Antibody Mutations Against a Streptomyces Carrier Domain

The target is a carrier domain-containing protein from Streptomyces.

Target sequence: MSTRHLAGDGSSNLEEIVLGVVAEVVRTDSVTPGDSFYDLGGTSLQAVRICTRLGPRLGTDISPDTLFESGDLAEFIQAIAAAWA

Starting antibody Fv, numbered sequentially along each chain: VH: QVQLVQSGAEVKETGESLNISCKVSGNSSTSSVISWVRQMPGNGLEWMGRIILKSGSANYRPSFQGHVTISADKSTSTAYLQWRSLKASDTAMYYCARAESLSVGGNYYIRALGIWGQGTMVTVSS VL: EIVMTQSPLTLPVTPGAPASISCRSSQSLDDDEGDSYLDWYLQKPGQSPQLLIYLASNRASGVPDRFSGSGSGTDFTLKISRVEAEDVGVYYCMQGGSLPDFGQGTRLEIK

Predicted complex (target, then binder):
Amino acid sequence: MSTRHLAGDGSSNLEEIVLGVVAEVVRTDSVTPGDSFYDLGGTSLQAVRICTRLGPRLGTDISPDTLFESGDLAEFIQAIAAAWA
Amino acid sequence: QVQLVQSGAEVKETGESLNISCKVSGNSSTSSVISWVRQMPGNGLEWMGRIILKSGSANYRPSFQGHVTISADKSTSTAYLQWRSLKASDTAMYYCARAESLSVGGNYYIRALGIWGQGTMVTVSS
Amino acid sequence: EIVMTQSPLTLPVTPGAPASISCRSSQSLDDDEGDSYLDWYLQKPGQSPQLLIYLASNRASGVPDRFSGSGSGTDFTLKISRVEAEDVGVYYCMQGGSLPDFGQGTRLEIK
């Protein structure tokens, strides 16, 4: 937790937001950072929808390619967090 | 302008190991997602698995998991297909293919196998 | 695994005549928005496969407009309005999900 200086709300809030949107779009109850979008059965258009929902909530544009090129959701979250830095 | 160049044909015996390669050249080569596709003699195409070059993360069709290893060297933008112990049934043509983002309706991207390597023929005698 | 079944397996065609190839999937390829994740590939003799059609009906770059794709759900069709000699080869459908499956192929021949 730490990066808005530890007040501890940046990265864990980001993780909750991202995992929640992914779970919503792929229609599953349980998504973890270790899940692969491919193993969840995610489709190209679901990747577009995930990024379309995330962009406004996070204040940044997110390419669906970022999701396709992430080995798991932890990597996706990390890629988004790097754009915030 | 992206190209996939595969290693040359291989003639092997049952039980030998093998590593064949697929080098990606051109813009954005290190961000490639590469699939391996098998074509047994006289048969159709079979998708085997994929690898994300940047992360080294691979996904397999279950029937190939444990028999082959898909790996990458991102510093050379190269994907590999590896056997520890070849079987006669591994005789096939092996293609690598790159997922391409294709536009649909302006703002949409769809991933399809848009760029293919030339193929690597593997012959395994028993 | 989605079973992809093509028919016919061999298709002899007179030059200039139309051709039609069927692909049937064991489960729907449609998403919630109505798009169908079905691609078509052509492998010409001695060549690597090449993408022809993606999302059931979109022609890939450089593919002549005599090729068209259609269908939804579990039933898909590739049509060639006027077959040319360069169209000879094996046509594969593929479901484009996270674990892709190819059809067994349709070999188009000039008779």

All structures and binding outcomes here are computed from predicted interfaces, not measured.

1. What does heavy-chain R111N, in CDR-H3, do to the starting design? It is predicted to weaken binding greatly. Heavy-chain Arg111 forms salt bridges with target Asp65 and Glu69, rests against target Phe68 and makes a backbone hydrogen bond to target Ser44. The candidate cannot be docked reliably, probably because a short, neutral asparagine has neither the reach nor the charge to serve both acids.

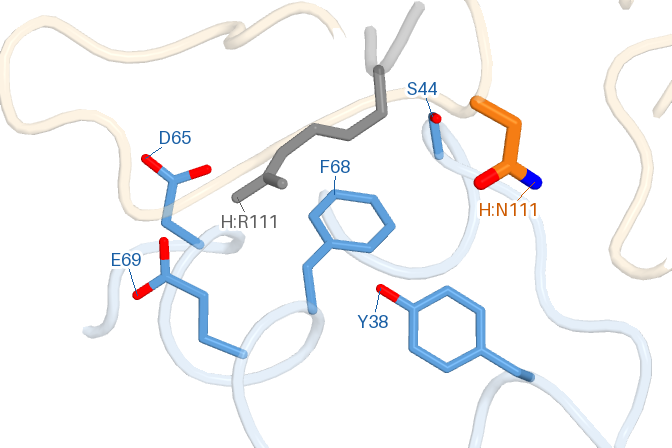
Heavy-chain R111N overlaid on the earlier pose, with the old side chain gray, the new one orange, and target Ser44, Asp65, Phe68 and Glu69 blue. Each close-up shows one of several predicted models, with close polar atoms joined by dashes; a bond that most other predictions lack is treated as absent in the text.

2. How does heavy-chain I52N/I110T fare alongside light-chain D32W/Y37H? It underperforms badly in silico. The heavy-chain isoleucines cover target Tyr38, Glu69, Ser44 and Leu45, while light-chain Asp32 pairs with target Arg27 and light-chain Tyr37 hydrogen-bonds to target Thr43. No dependable complex emerges. Losing nonpolar surface and a salt bridge could both matter, but their effects cannot be separated.

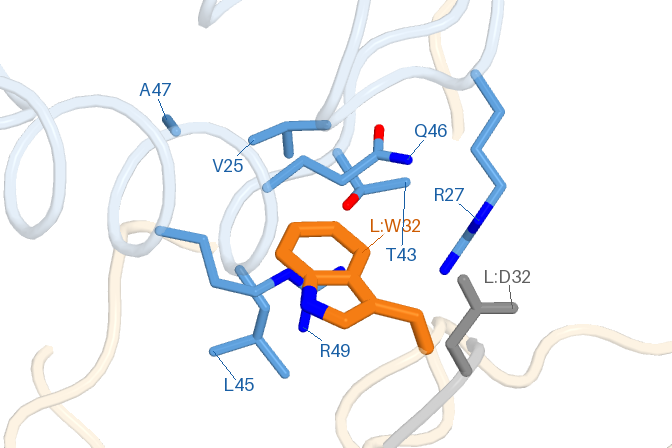
Light-chain D32W overlaid on the earlier pose, near target Arg27, Gln46 and Arg49.

3. What follows from heavy-chain I52V/S55N/Y108L/Y109E? This candidate is predicted to bind far worse, and its placement is uncertain. It shortens heavy-chain Ile52 and removes the ring of heavy-chain Tyr108 from target Leu45 and Val48, so it may leave gaps at two sites. Heavy-chain Ser55 and Tyr109 only graze the target, though their mutations may also contribute.

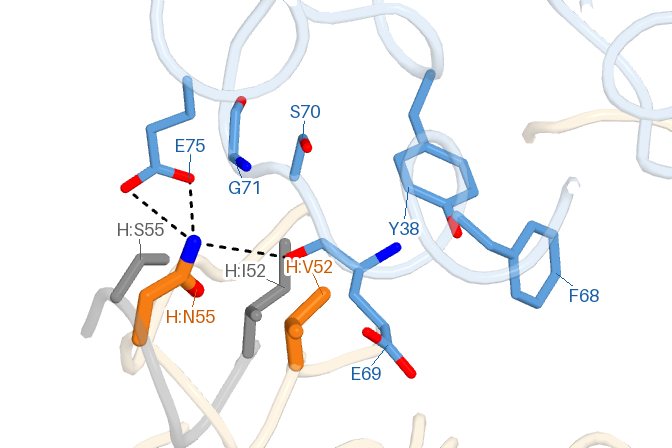
Heavy-chain I52V/S55N with target Tyr38, Glu69, Gly71 and Glu75.

4. Does light-chain L99N, in CDR-L3, make a difference? It is predicted to improve binding, and this candidate becomes the working design. Neither the leucine nor the asparagine keeps a lasting contact with the target, so the contacts do not explain the gain.

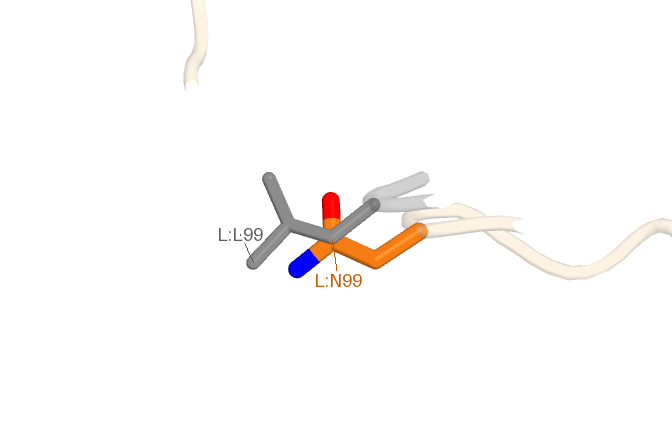
Light-chain L99N, with no target residue near enough to draw.

5. What happens when heavy-chain S55K/I110L joins light-chain Y37N/S98L? The set is predicted to impair binding severely, leaving no credible binding mode. In the working design, light-chain Ser98 hydrogen-bonds to the backbone of target Tyr38, which a leucine side chain cannot do. Light-chain Tyr37 and heavy-chain Ile110 both lean on target Leu45, so reshaping them may add to the cost.

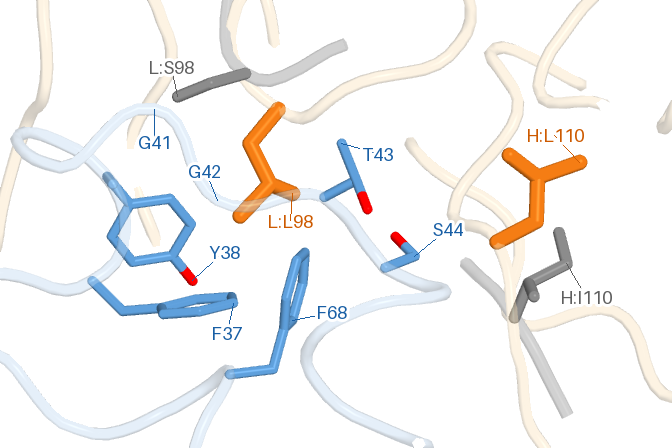
Light-chain S98L and heavy-chain I110L with target Tyr38, Gly41, Thr43 and Ser44.

6. How does heavy-chain R111M with light-chain D32G/Y37D/S98Y compare? It is predicted to bind much worse and cannot be placed with confidence. Methionine retains much of arginine's length but has no charge for target Asp65 and Glu69. The light-chain mutations also replace the partners of target Arg27, Thr43 and Tyr38, so no single cause can be assigned.

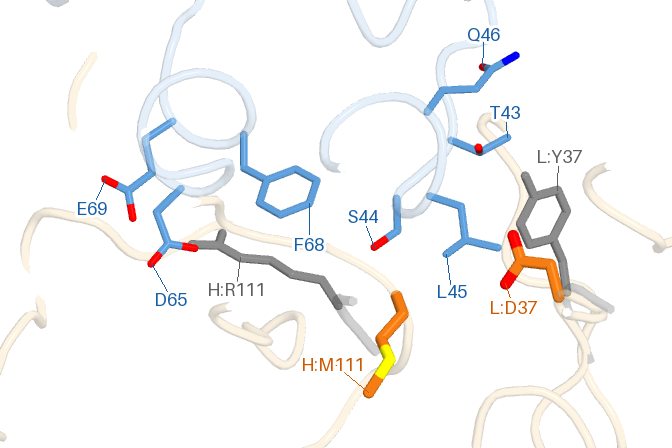
Heavy-chain R111M and light-chain Y37D overlaid on the earlier pose, with target Thr43, Leu45, Asp65 and Glu69.

7. What does heavy-chain I52V, in CDR-H2, do alone? It is predicted to weaken binding sharply. Heavy-chain Ile52 fits against target Tyr38 and Glu69, whereas the valine candidate has no trustworthy pose. Valine is only one carbon smaller, which suggests a closely fitted site. This mutation could be enough to account for the loss in candidate 3.

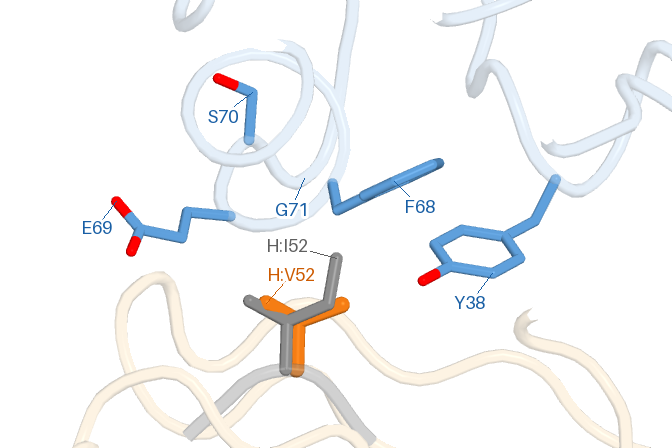
Heavy-chain I52V beside target Tyr38, Phe68 and Glu69.

8. How does an aromatic ring fare in CDR-H3, as heavy-chain R111F? The candidate underperforms by a wide margin in silico, with no settled docking. Phenylalanine might in principle pack against target Phe68, but it cannot form salt bridges with target Asp65 and Glu69. Together with the asparagine result, this suggests that the site needs positive charge as well as size.

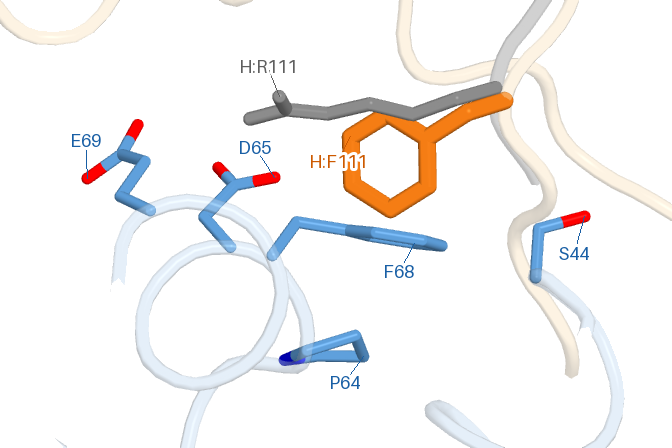
Heavy-chain R111F with target Ser44, Asp65, Phe68 and Glu69.

9. What is the effect of light-chain Y37E, in CDR-L1? It is predicted to strengthen binding and joins light-chain L99N in the working design. The tyrosine hydrogen-bonds to target Thr43 and lies against it and target Leu45. Glutamate keeps only the latter contact, and heavy-chain Ile110 loosens from target Ser44, so the contacts alone do not explain the gain. One possibility is electrostatic: target Ser44 and Leu45 begin a helix, where exposed backbone NH groups tend to favor a nearby negative charge.

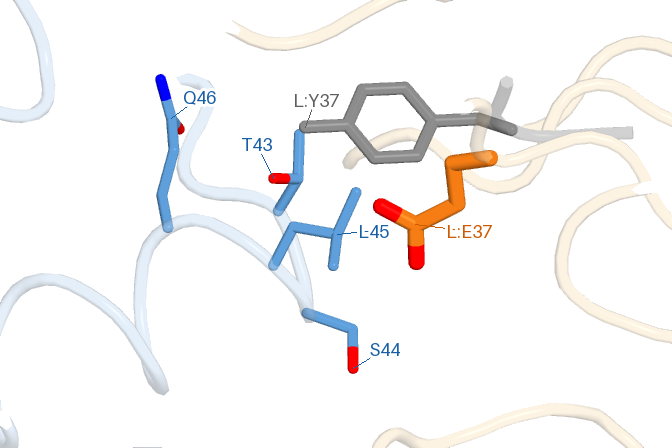
Light-chain Y37E with target Thr43, Ser44, Leu45 and Gln46.

10. What does light-chain N58Y, in CDR-L2, bring? Predicted binding is essentially unchanged, and the mutation is set aside. Neither side chain engages the target consistently, so the added ring probably has nothing on the target to rest against.

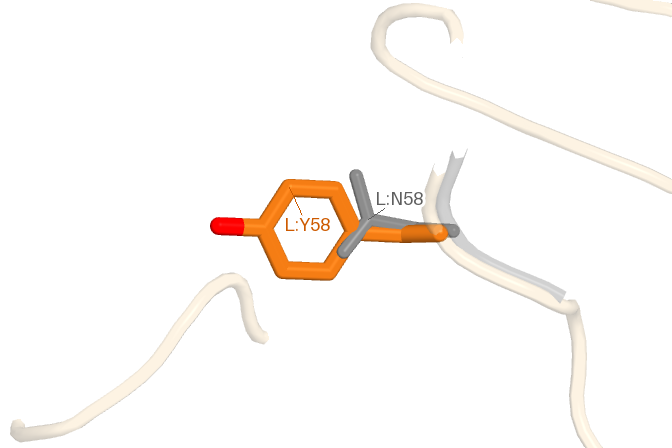
Light-chain N58Y, with no target residue within drawing range.

11. How does heavy-chain N59L/I110F perform with light-chain D31H/E33S? It is predicted to impair binding greatly, and its position on the target is unresolved. In the working design, heavy-chain Asn59 hydrogen-bonds to target Ser36 and Asp39, and light-chain Asp31 and Glu33 form salt bridges with target Arg49. Removing that amide and both charges plausibly hurts. Phenylalanine might also crowd target Ser44, Leu45 and Val48, which heavy-chain Ile110 only brushes.

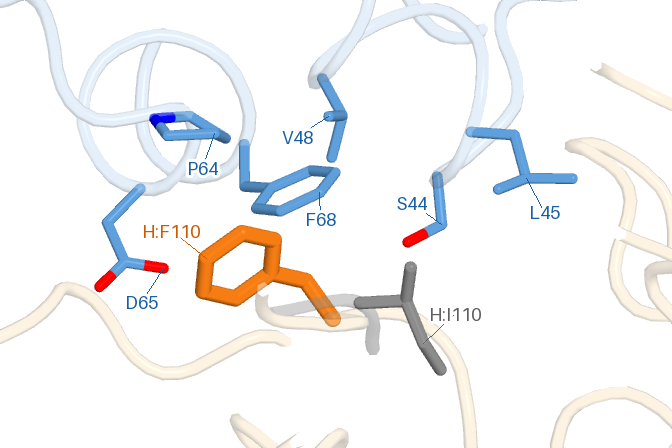
Heavy-chain I110F overlaid on the earlier pose, with target Ser44, Leu45 and Val48.

12. What comes of heavy-chain S31Y, in CDR-H1? The candidate is predicted to bind worse. Serine scarcely reaches target Glu69, while tyrosine presses against it. That glutamate already pairs with heavy-chain Lys54 and Arg111, and a bulky neighbor may disturb this arrangement or shield the charge from water.

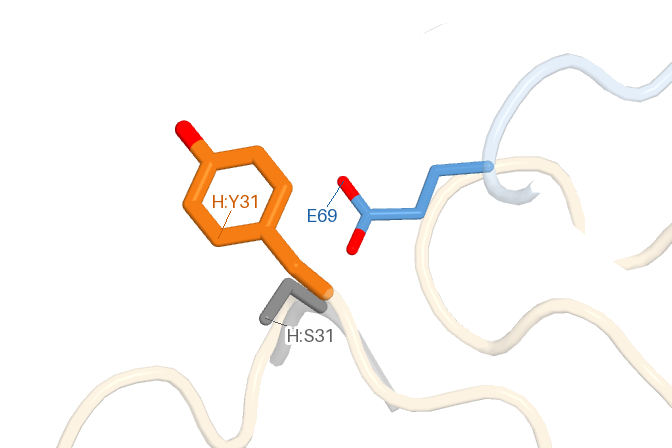
Heavy-chain S31Y beside target Glu69.

13. And the same exchange in CDR-H2, heavy-chain S55Y? It underperforms in silico. Serine makes glancing contact with target Gly71 and Glu75, whereas tyrosine settles against target Ser70 and Glu75. Covering this polar patch with a ring may cost more in lost hydration than it returns in packing.

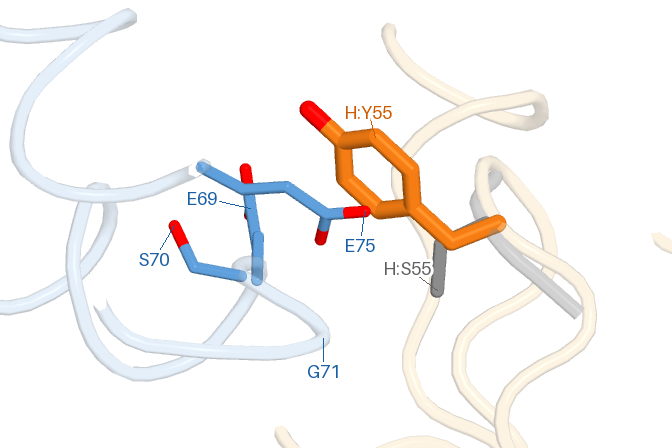
Heavy-chain S55Y with target Ser70, Gly71 and Glu75.

14. What results from heavy-chain L53I/A112V/G114A plus light-chain N58Y? This candidate is predicted to bind better, and all four mutations enter the working design. None of these positions holds a steady target contact before or after. Since light-chain N58Y is neutral alone, the heavy-chain mutations may help by shaping CDR-H2 and CDR-H3, but no one of them can be credited.

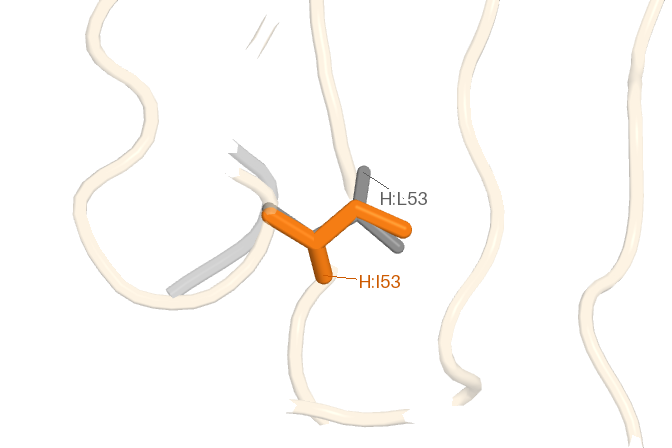
Heavy-chain L53I, with no target residue close enough to show.

15. What does heavy-chain R50K, in CDR-H2, change? It is predicted to weaken binding. Both side chains lie against target Tyr38, but the candidate loses contacts elsewhere. Light-chain Glu37 no longer packs against target Ser44 or hydrogen-bonds to its backbone, and light-chain Ser98 loses its hydrogen bond to the backbone of target Tyr38. Arginine's broad, flat tip may help align both chains on the target in a way that lysine cannot.

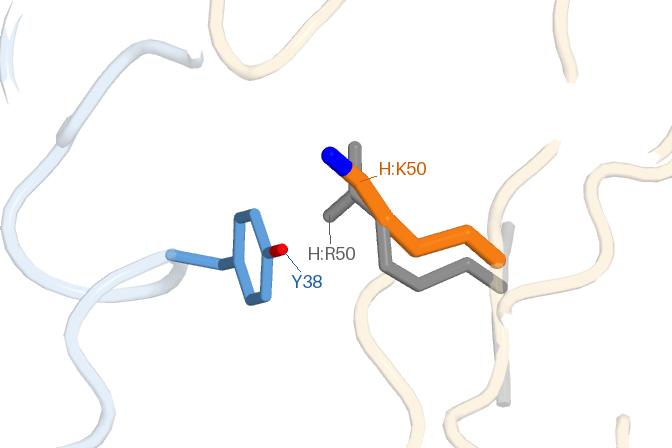
Heavy-chain R50K beside target Tyr38.

16. How does light-chain L55I, in CDR-L2, fare? It is predicted to bind about equally well, and the working design keeps leucine. Both isomers touch target Leu45, so either nonpolar shape seems adequate. Heavy-chain Tyr108 gains a contact with that same target residue, without clear benefit.

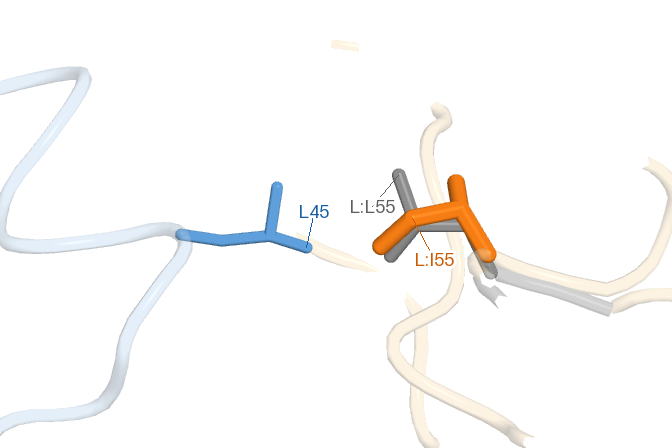
Light-chain L55I beside target Leu45.

17. What about heavy-chain S57G/Y108T with light-chain D32G/S98A? These mutations are predicted to impair binding. The glycines give up a hydrogen bond to the backbone of target Gly71 and the salt bridge with target Arg27. Heavy-chain Thr108 hardly reaches target Val48, where tyrosine packs. Light-chain Ala98 still touches target Gly41 but loses the hydrogen bond to target Tyr38, and light-chain Glu37 loses its bond to target Ser44. Several small losses probably accumulate.

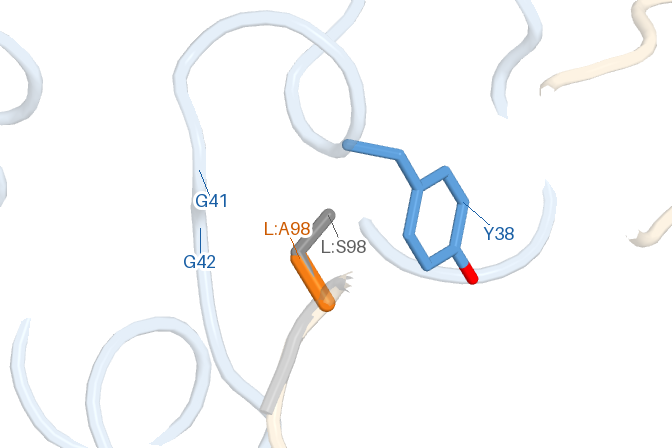
Light-chain S98A with target Tyr38, Gly41 and Gly42.

18. What happens with heavy-chain I52K/K54E and light-chain D31T/L55F? The candidate is predicted to bind far worse and yields no reliable complex. Heavy-chain Lys54 pairs with target Glu69, so reversing its charge probably causes repulsion, while the new lysine occupies the sensitive site beside target Tyr38. The light-chain mutations remove a salt bridge with target Arg49 and add bulk near target Leu45. Any of these could contribute.

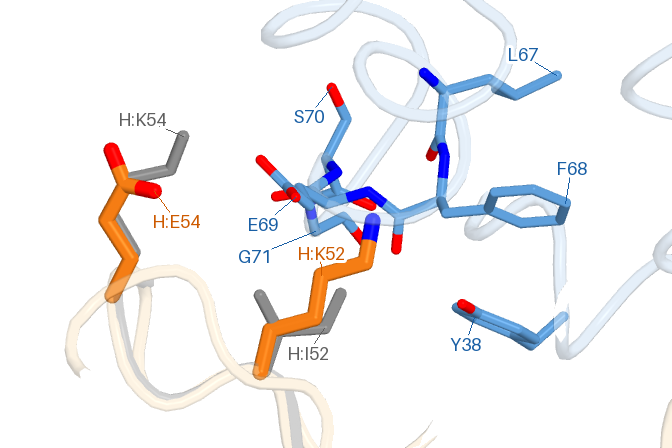
Heavy-chain I52K/K54E overlaid on the earlier pose, with target Tyr38, Phe68 and Glu69.

The best design overall is candidate 14, carrying heavy-chain L53I/A112V/G114A and light-chain Y37E/N58Y/L99N. It is predicted to bind far better than the starting design, with moderate confidence in the modelled interface.

Final sequence: VH: QVQLVQSGAEVKETGESLNISCKVSGNSSTSSVISWVRQMPGNGLEWMGRIIIKSGSANYRPSFQGHVTISADKSTSTAYLQWRSLKASDTAMYYCARAESLSVGGNYYIRVLAIWGQGTMVTVSS VL: EIVMTQSPLTLPVTPGAPASISCRSSQSLDDDEGDSELDWYLQKPGQSPQLLIYLASYRASGVPDRFSGSGSGTDFTLKISRVEAEDVGVYYCMQGGSNPDFGQGTRLEIK

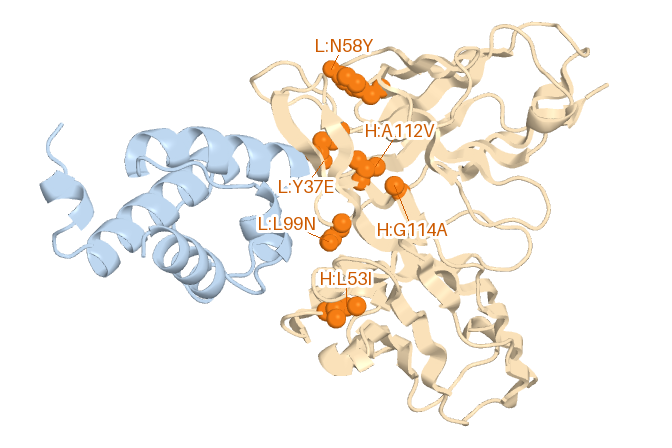
The final complex, with the target pale blue, the antibody pale orange and side chains that differ from the start as orange spheres.

The predictions favor a binder that matches two oppositely charged regions of this target. Target Asp65 and Glu69 call for long, positive side chains, supplied by heavy-chain Arg111 with support from heavy-chain Lys54. Target Arg27 and Arg49 suit an acidic CDR-L1, with light-chain Asp31, Asp32, Glu33 and Asp35, although none of these is tested alone. Glutamate is preferred to tyrosine at light-chain position 37, and in the final model it hydrogen-bonds to the backbone of target Ser44 and Leu45.

Shape also appears to matter. Target Tyr38 favors heavy-chain Ile52 and Arg50 over even valine and lysine. Target Leu45 and Val48 take nonpolar packing from heavy-chain Ile110 and Tyr108, with leucine or isoleucine at light-chain position 55. Small polar side chains at heavy-chain positions 57, 59 and 101 and light-chain position 98 complete the hydrogen bonding.

The predictions argue against neutralizing heavy-chain Arg111, trimming fitted side chains, or placing tyrosine at heavy-chain positions 31 or 55 on the acidic rim. They favor keeping the central contacts while exploring nearby loop positions, including those that make no steady contact with the target.